Biochemist: The target is a bacterial ubiquitin Mut7-C domain-containing protein.

Its sequence is: MKVRVKLIATYRSLLPPGTEGNTVEVDVPPGSTVADVLSRFGVPLDETSVIVLNGLTVEKDTVLSDGDEVSAFSAIAGGTLQNSMM

The starting minibinder is: MSLEDVKEMVEFVKEEVRKNPKEYDLLFEKLYLSVKVETGEEEMLRYVRKSYDEMYDEIMELLKQQ

The predicted pose of the binder on its target:
């Protein structure tokens, strides 16, 4: 099946070199999850990332459908949890 | 993070909210947090707040159509 991956702002650099725009199409097995697709690009799969699918924030284990566009951006600049523990 | 990045993120959030407005407040909150953490710049934070304020009537209309 085919899905699109959209990485914006600081995550745009995780897209393959030479990518036009902020979106790439990938072929994945049916039943692939958000985690399966985003990990290919090195997108953090913890609370540092906001993952959006069909207008909703979703968990990394969400199963994708053919033609889906999964998007991600950073909401934490590395280590915000440590700073909040002060 | 540049102003162009912030504008890109705002337009992305607007598009996603138009698809499904149920979590508009969470998406704008995550957007605001990202910009605050990445930049800390009041000009960019004002841009995000202004963008939310300008879209508010559209959001409320979209929620009525559910």
């Amino acid at each position: 099946m085919k899905v699109r991956v959209k990485l914006i702002a600081t995550y745009r650099s995780l897209l393959p070199p030479g990518t036009e725009g902020n979106t790439v199409e990938v072929d994945v097995p049916p039943g692939s999850t958000v985690a399966d697709v985003l990990s290919r690009f090195g997108v953090p799969l913890d609370e540092t990332s906001v993952i959006v699918l069909n207008g909703l924030t979703v968990e990394k284990d969400t199963v994708l459908s053919d033609g889906d566009e999964v998007s991600a951006f950073s909401a934490i600049a590395g280590g915000t949890l440590q700073n909040s523990m002060m | 993070m540049s102003l162009e990045d912030v504008k890109e993120m705002v337009e992305f959030v607007k598009e996603e909210v138009r698809k499904n407005p149920k979590e508009y407040d969470l998406l704008f909150e995550k957007l605001y947090l990202s910009v605050k953490v990445e930049t800390g710049e009041e000009e960019m934070l004002r841009y995000v707040r202004k963008s939310y304020d300008e879209m508010y009537d559209e959001i409320m209309e979209l929620l009525k159509q559910q």

All structures and binding outcomes here are inferred by computation, not measured.

True or false: E23→I would boost the binder's affinity for the target.

Structural biologist: False; predicted affinity drops sharply. E23, in a binder loop, rests against target L56 and hydrogen-bonds to both the backbone and side chain of target T57. An isoleucine side chain cannot make those bonds, which may be why this mutant has no reliable bound position.

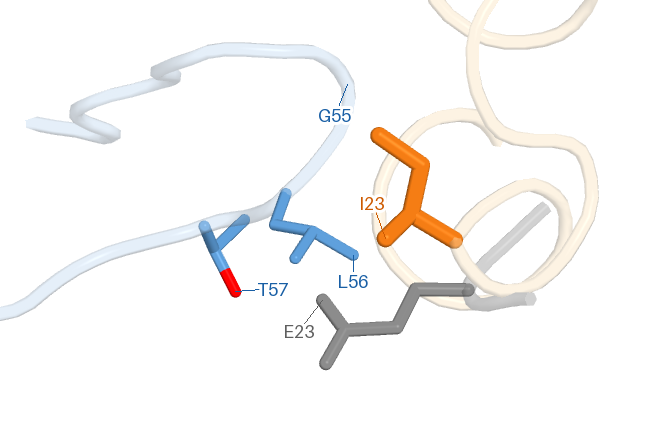
E23→I overlaid on the earlier pose near target G55, L56 and T57, with the old side chain gray, the new one orange and target residues blue. Only one of the repeated predictions is pictured each time, with dashes for its possible hydrogen bonds; only those that persist from model to model count as bonds in the text.

Biochemist: How does V13→I look for binding?

Structural biologist: Unremarkable, with predicted binding about unchanged. V13, in the binder's first helix, has no consistent contact with the target. The larger isoleucine reaches target F73, but that brings no clear benefit, so the starting design remains the running best.

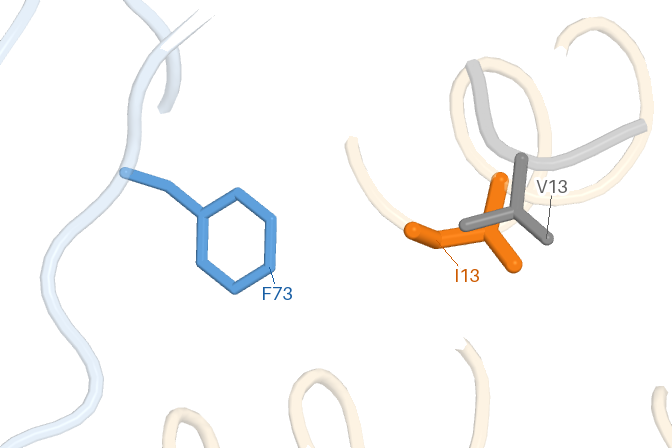
V13→I beside target F73.

Biochemist: Estimate whether E16→Q improves, impairs or maintains binding.

Structural biologist: It likely impairs it. In the first helix, either residue lies against target V52 and G55 and hydrogen-bonds to the G55 backbone. Glutamine removes a negative charge near target E69, and binder N20 gains contact with target G55. Both sound helpful, so the contacts don't explain the loss.

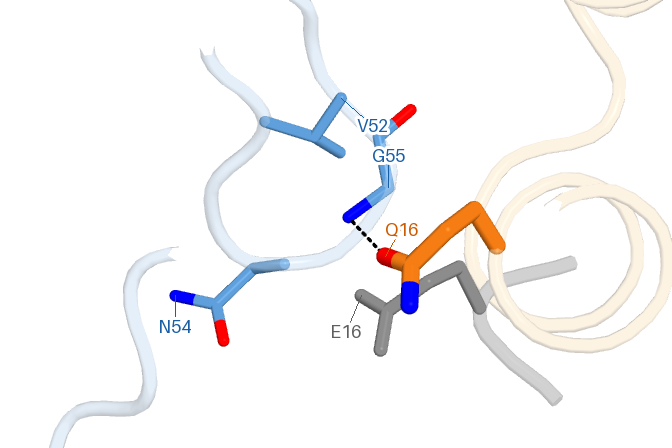
E16→Q with target V52, N54 and G55.

Biochemist: How would binding shift if the binder took on F12→V?

Structural biologist: It is predicted to weaken greatly. The ring of F12 extends from the first helix across target K6, I8, V52, S71 and F73. Valine is also hydrophobic but probably too short to cover that patch, and the mutant cannot be placed with confidence.

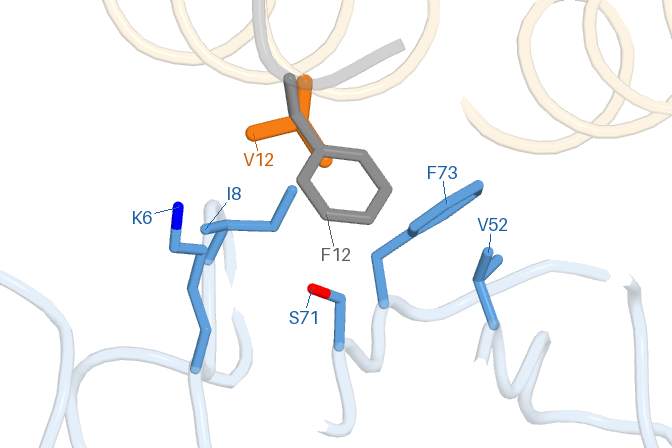
F12→V among target K6, I8, V52, S71 and F73.

Biochemist: True or false: F12→Y would raise affinity.

Structural biologist: False; computed affinity goes down. Tyrosine keeps most of the ring's contacts and adds a hydrogen bond to target S71, but loses target V52. The new bond may not repay the lost hydrophobic packing and the cost of taking a hydroxyl out of water.

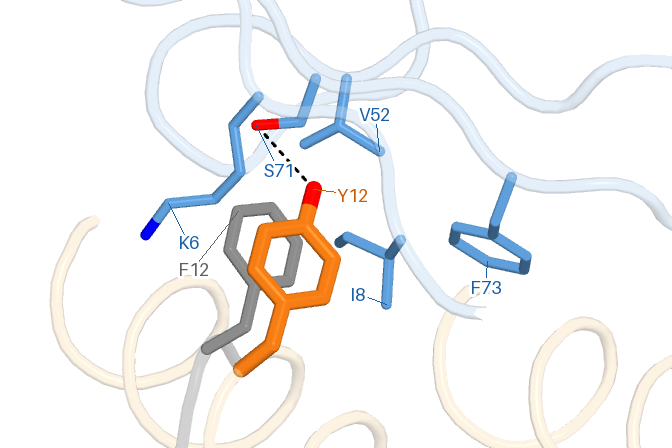
F12→Y among target K6, I8, V52, S71 and F73.

Biochemist: How do F12→H and E23→R look together?

Structural biologist: Very poor; modelled binding deteriorates badly, and no dependable arrangement emerges. Histidine offers a smaller, more polar ring to the patch around target I8 and F73, while arginine reverses the charge of the side chain that bonded to target T57. Either or both could be responsible.

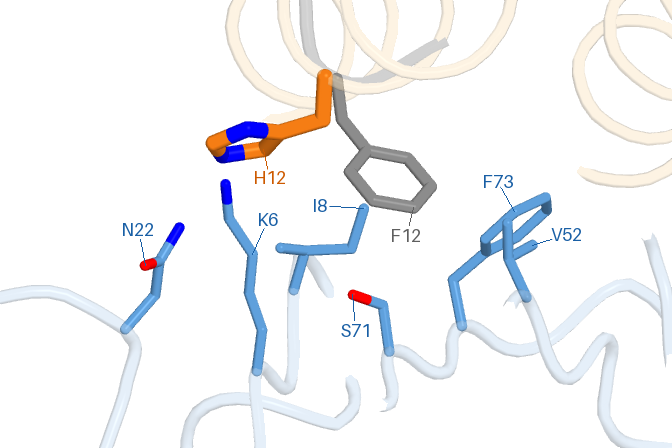
F12→H overlaid on the earlier pose, near target K6, I8, V52 and F73.

Biochemist: What is your estimate for E23→M combined with K30→R?

Structural biologist: The pair is expected to impair binding severely. Methionine cannot replace the glutamate's hydrogen bonds to target T57. K30, in the binder's second helix, originally lies against target V50 and F73, but the mutant's placement is too uncertain to say what arginine does, or to divide the blame.

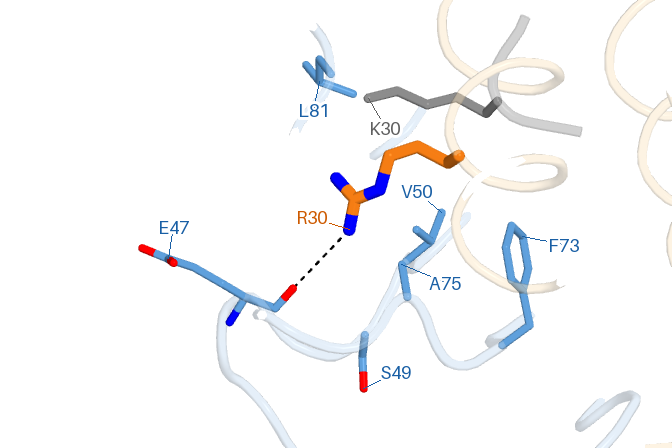
K30→R near target E47, V50, F73 and A75.

Biochemist: How would binding shift with E8→H and S34→L?

Structural biologist: The prediction is much weaker binding, with no trustworthy pose. In the first helix, E8 touches target I8 and hydrogen-bonds to target N22 and the A9 backbone. In the second, S34 sits against target F73 and A75 and bonds to the S74 backbone. Lost bonds or added bulk could matter, but neither substitution is isolated.

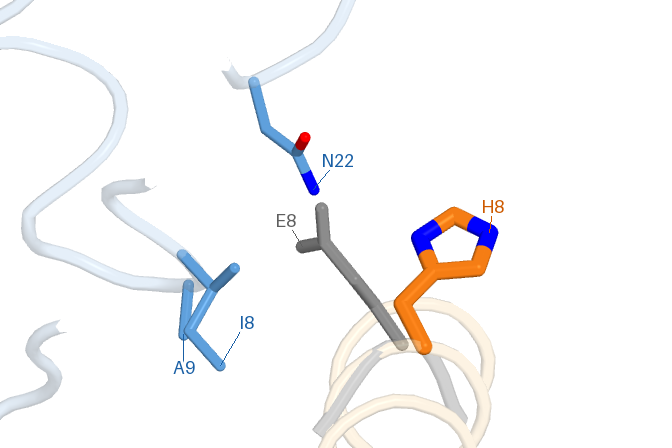
E8→H overlaid on the earlier pose, with target I8, A9 and N22.

Biochemist: True or false: V13→I together with K30→R would boost affinity.

Structural biologist: True, predicted affinity goes up, and this becomes the running best. Binder I13 only grazes target F73. R30 keeps the lysine's contact with target V50, gives up F73, and hydrogen-bonds to the backbones of target E47 and A75, a job suited to arginine's several donors. Elsewhere, binder S34 moves its backbone bond from target S74 to I76, and binder E8 loses its bond to target N22.

Since V13→I alone changes little, arginine probably drives the gain, though the two may cooperate. That also points toward E23→M as the trouble in the earlier pair.

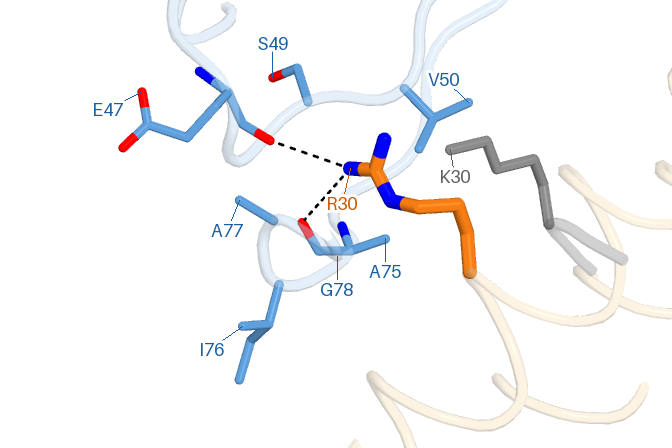
K30→R with target E47, V50, A75 and I76.

Biochemist: With both carried forward, how does E29→Y look?

Structural biologist: Poor; predicted binding deteriorates steeply. E29, in the second helix, just brushes target M85, and tyrosine finds no lasting partner. Binder S34 also switches its backbone bond from target I76 back to S74. These modest changes don't readily account for so large a loss.

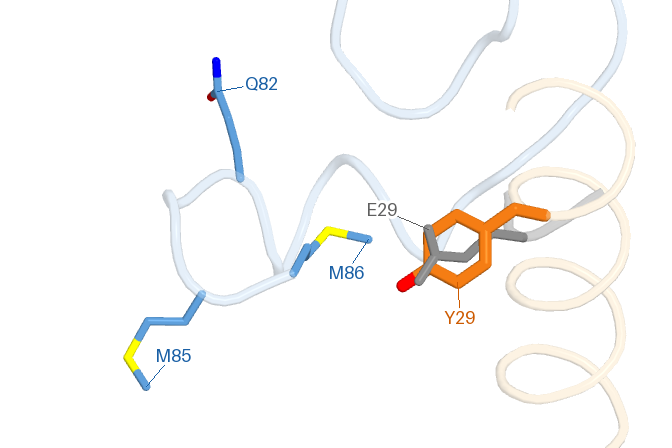
E29→Y near target Q82, M85 and M86.

Biochemist: Would you expect L33→M to improve, impair or maintain binding?

Structural biologist: It is expected to improve it, and M33 joins the running best. L33, in the second helix, has no stable target contact, whereas methionine lightly touches target A77, L81 and N83. Its longer, flexible chain may fit the target's C-terminal stretch better, though such faint contacts are thin evidence.

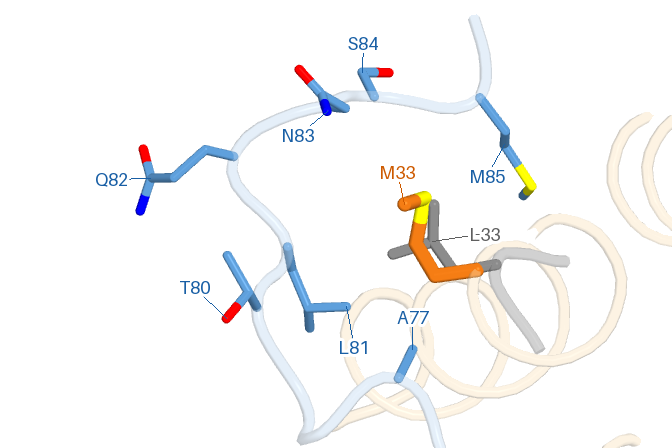
L33→M near target A77, L81 and N83.

Biochemist: How would binding shift if this new running best took on E16→Q?

Structural biologist: It is again predicted to weaken. Glutamine preserves the contacts with target V52 and G55, including the backbone bond, and the binder even gains others, such as I13 against target F73. The preference for glutamate holds in both backgrounds without an evident structural cause.

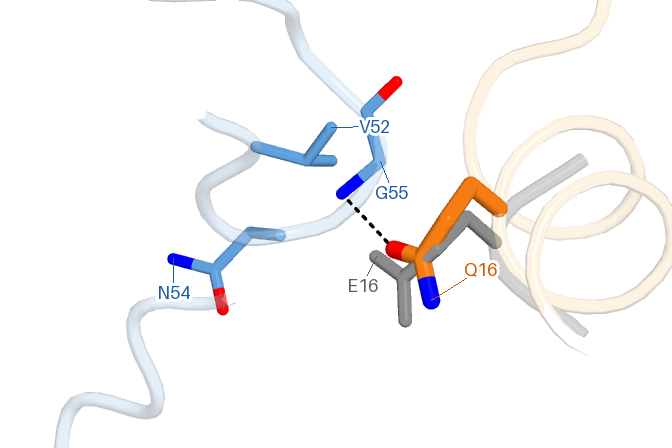
E16→Q beside target V52, N54 and G55.

Biochemist: True or false: D5→Q would increase affinity.

Structural biologist: False; modelled affinity falls a long way. Both side chains lean from the first helix onto target A9, and binder E8 and S34 regain bonds to target N22 and S74, respectively. Losing the negative charge might matter, but the contacts offer no explanation.

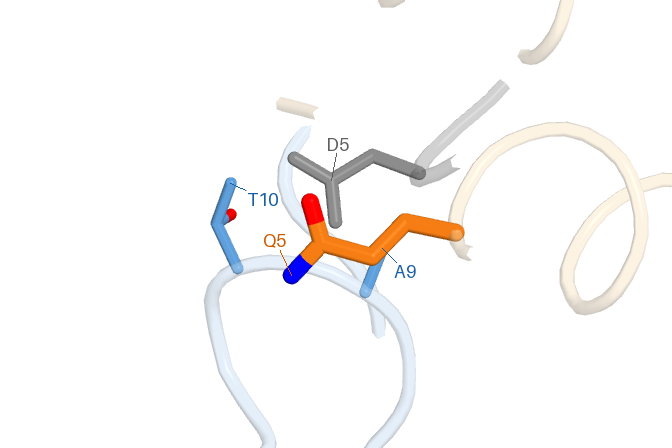
D5→Q with target A9 and T10.

Biochemist: How does Y32→L look for binding?

Structural biologist: Very poor, with a large predicted decline. Y32, in the second helix, lies against target M85. Leucine fails to hold that contact, and binder Y52 loses its contact with the same methionine. Aromatic rings pair well with methionine, so the substitution may dismantle a small cradle for the target's tail.

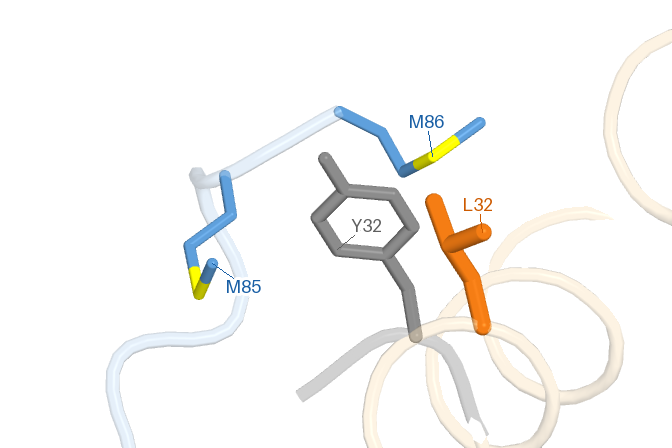
Y32→L near target M85 and M86.

Biochemist: Estimate the effect of pairing E16→Q with E29→Y.

Structural biologist: It likely impairs binding, by the prediction. Q16 retains the contacts with target V52 and G55. Binder position 29 trades target L81, which its glutamate now touches, for N83, and binder L26 loses target T57. Each substitution has been unfavorable alone, and combining them still falls short.

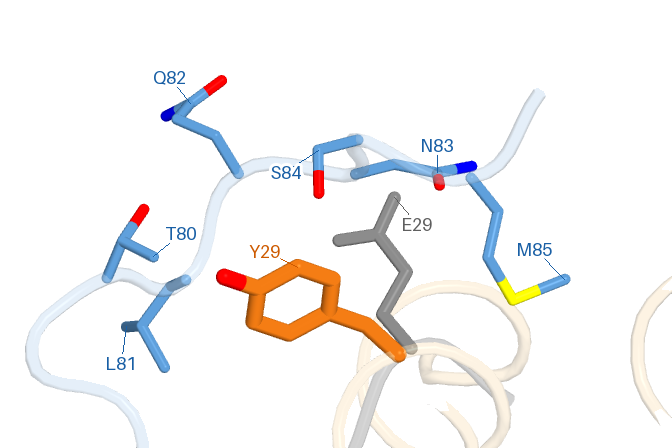
E29→Y along target T80 to M85.

Biochemist: How would binding respond to E23→L?

Structural biologist: It is computed to weaken drastically. Leucine forfeits the hydrogen bonds to target T57 and the packing against L56, and merely skims G55 and T57. Binder E16 and N20 also lose hold of target G55. Every mutant replacing E23 fares badly, suggesting that its carboxylate anchors this edge of the interface.

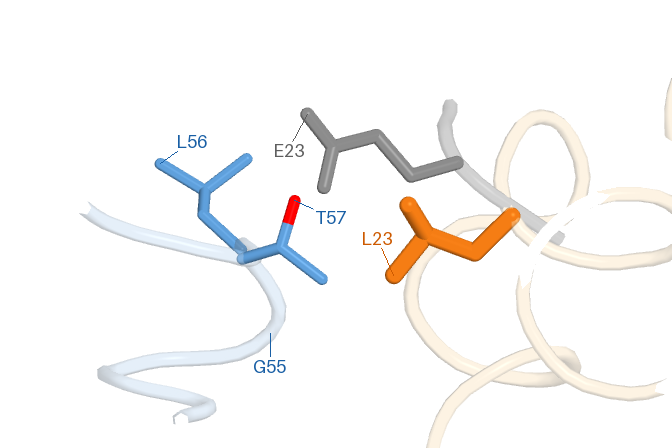
E23→L with target G55, L56 and T57.

Biochemist: True or false: E16→Y would boost affinity.

Structural biologist: False; predicted affinity is far lower. Tyrosine still touches target V52 and G55, reaches L56 and T57, and hydrogen-bonds to T57. However, its own bond to the G55 backbone is gone, and target K6 loses both a salt bridge with binder E15 and contact with binder F12. The bulky ring may gain local contacts at its neighbors' expense.

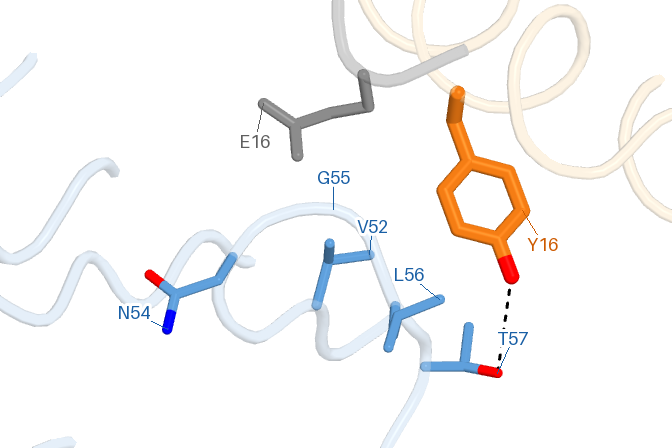
E16→Y among target V52, G55, L56 and T57.

Biochemist: How does L26→Y look?

Structural biologist: Promising: modelled binding improves, making this the running best. In the second helix, tyrosine keeps the leucine's contact with target T57 and extends to G79, while binder E38 gains a hydrogen bond to the backbone of target I76. The longer side chain plausibly helps by bridging two target loops.

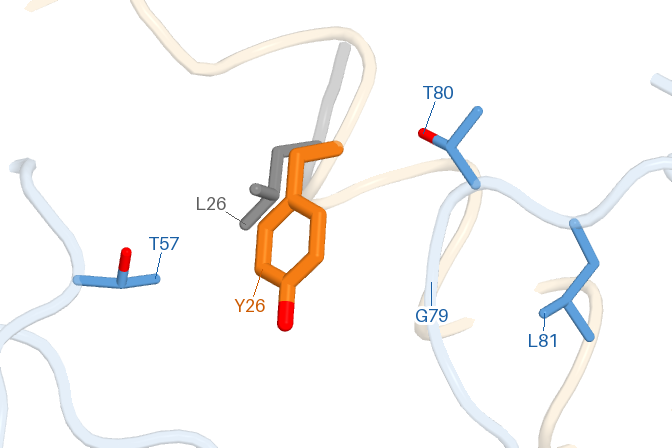
L26→Y with target T57, G79, T80 and L81.

Biochemist: Which design is best overall?

Structural biologist: The one carrying V13→I, L26→Y, K30→R and L33→M. It is predicted to bind far better than the start, with a confidently modelled interface.

Its sequence is: MSLEDVKEMVEFIKEEVRKNPKEYDYLFERLYMSVKVETGEEEMLRYVRKSYDEMYDEIMELLKQQ

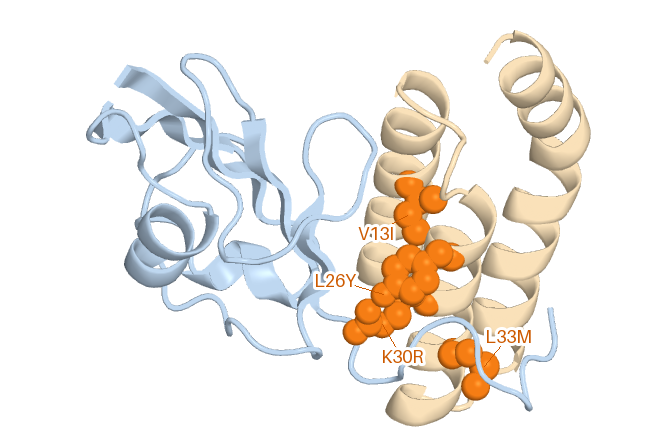
The final complex, with the target pale blue, the binder pale orange and side chains that differ from the start as orange spheres.

Biochemist: What does this target want from a binder?

Structural biologist: The predictions favor a hydrophobic center bordered by hydrogen bonds, many to the backbone of the target's loops. Binder F12 covers the patch around target I8, V52 and F73, with binder M9 alongside. Phenylalanine does better there than either smaller valine or more polar tyrosine. At one edge, the binder's glutamates are preferred at 23, bonding to target T57, and at 16, bonding to target G55. Aspartate beats glutamine at binder position 5, for unclear reasons.

Along the binder's second helix, they favor side chains that reach the target's C-terminal stretch: arginine at 30 for backbone bonds, tyrosine at 26 to span target T57 and G79, flexible methionine at 33, and tyrosine at 32 against target M85. Isoleucine at 13 is tolerated, with no benefit shown alone.

They argue against hydrophobic replacements at 23, shrinking the aromatics at 12 or 32, glutamine at 5 or 16, and tyrosine at 16 or 29. Extra contacts alone are a poor guide, since several mutants gain them and are still predicted to bind more weakly.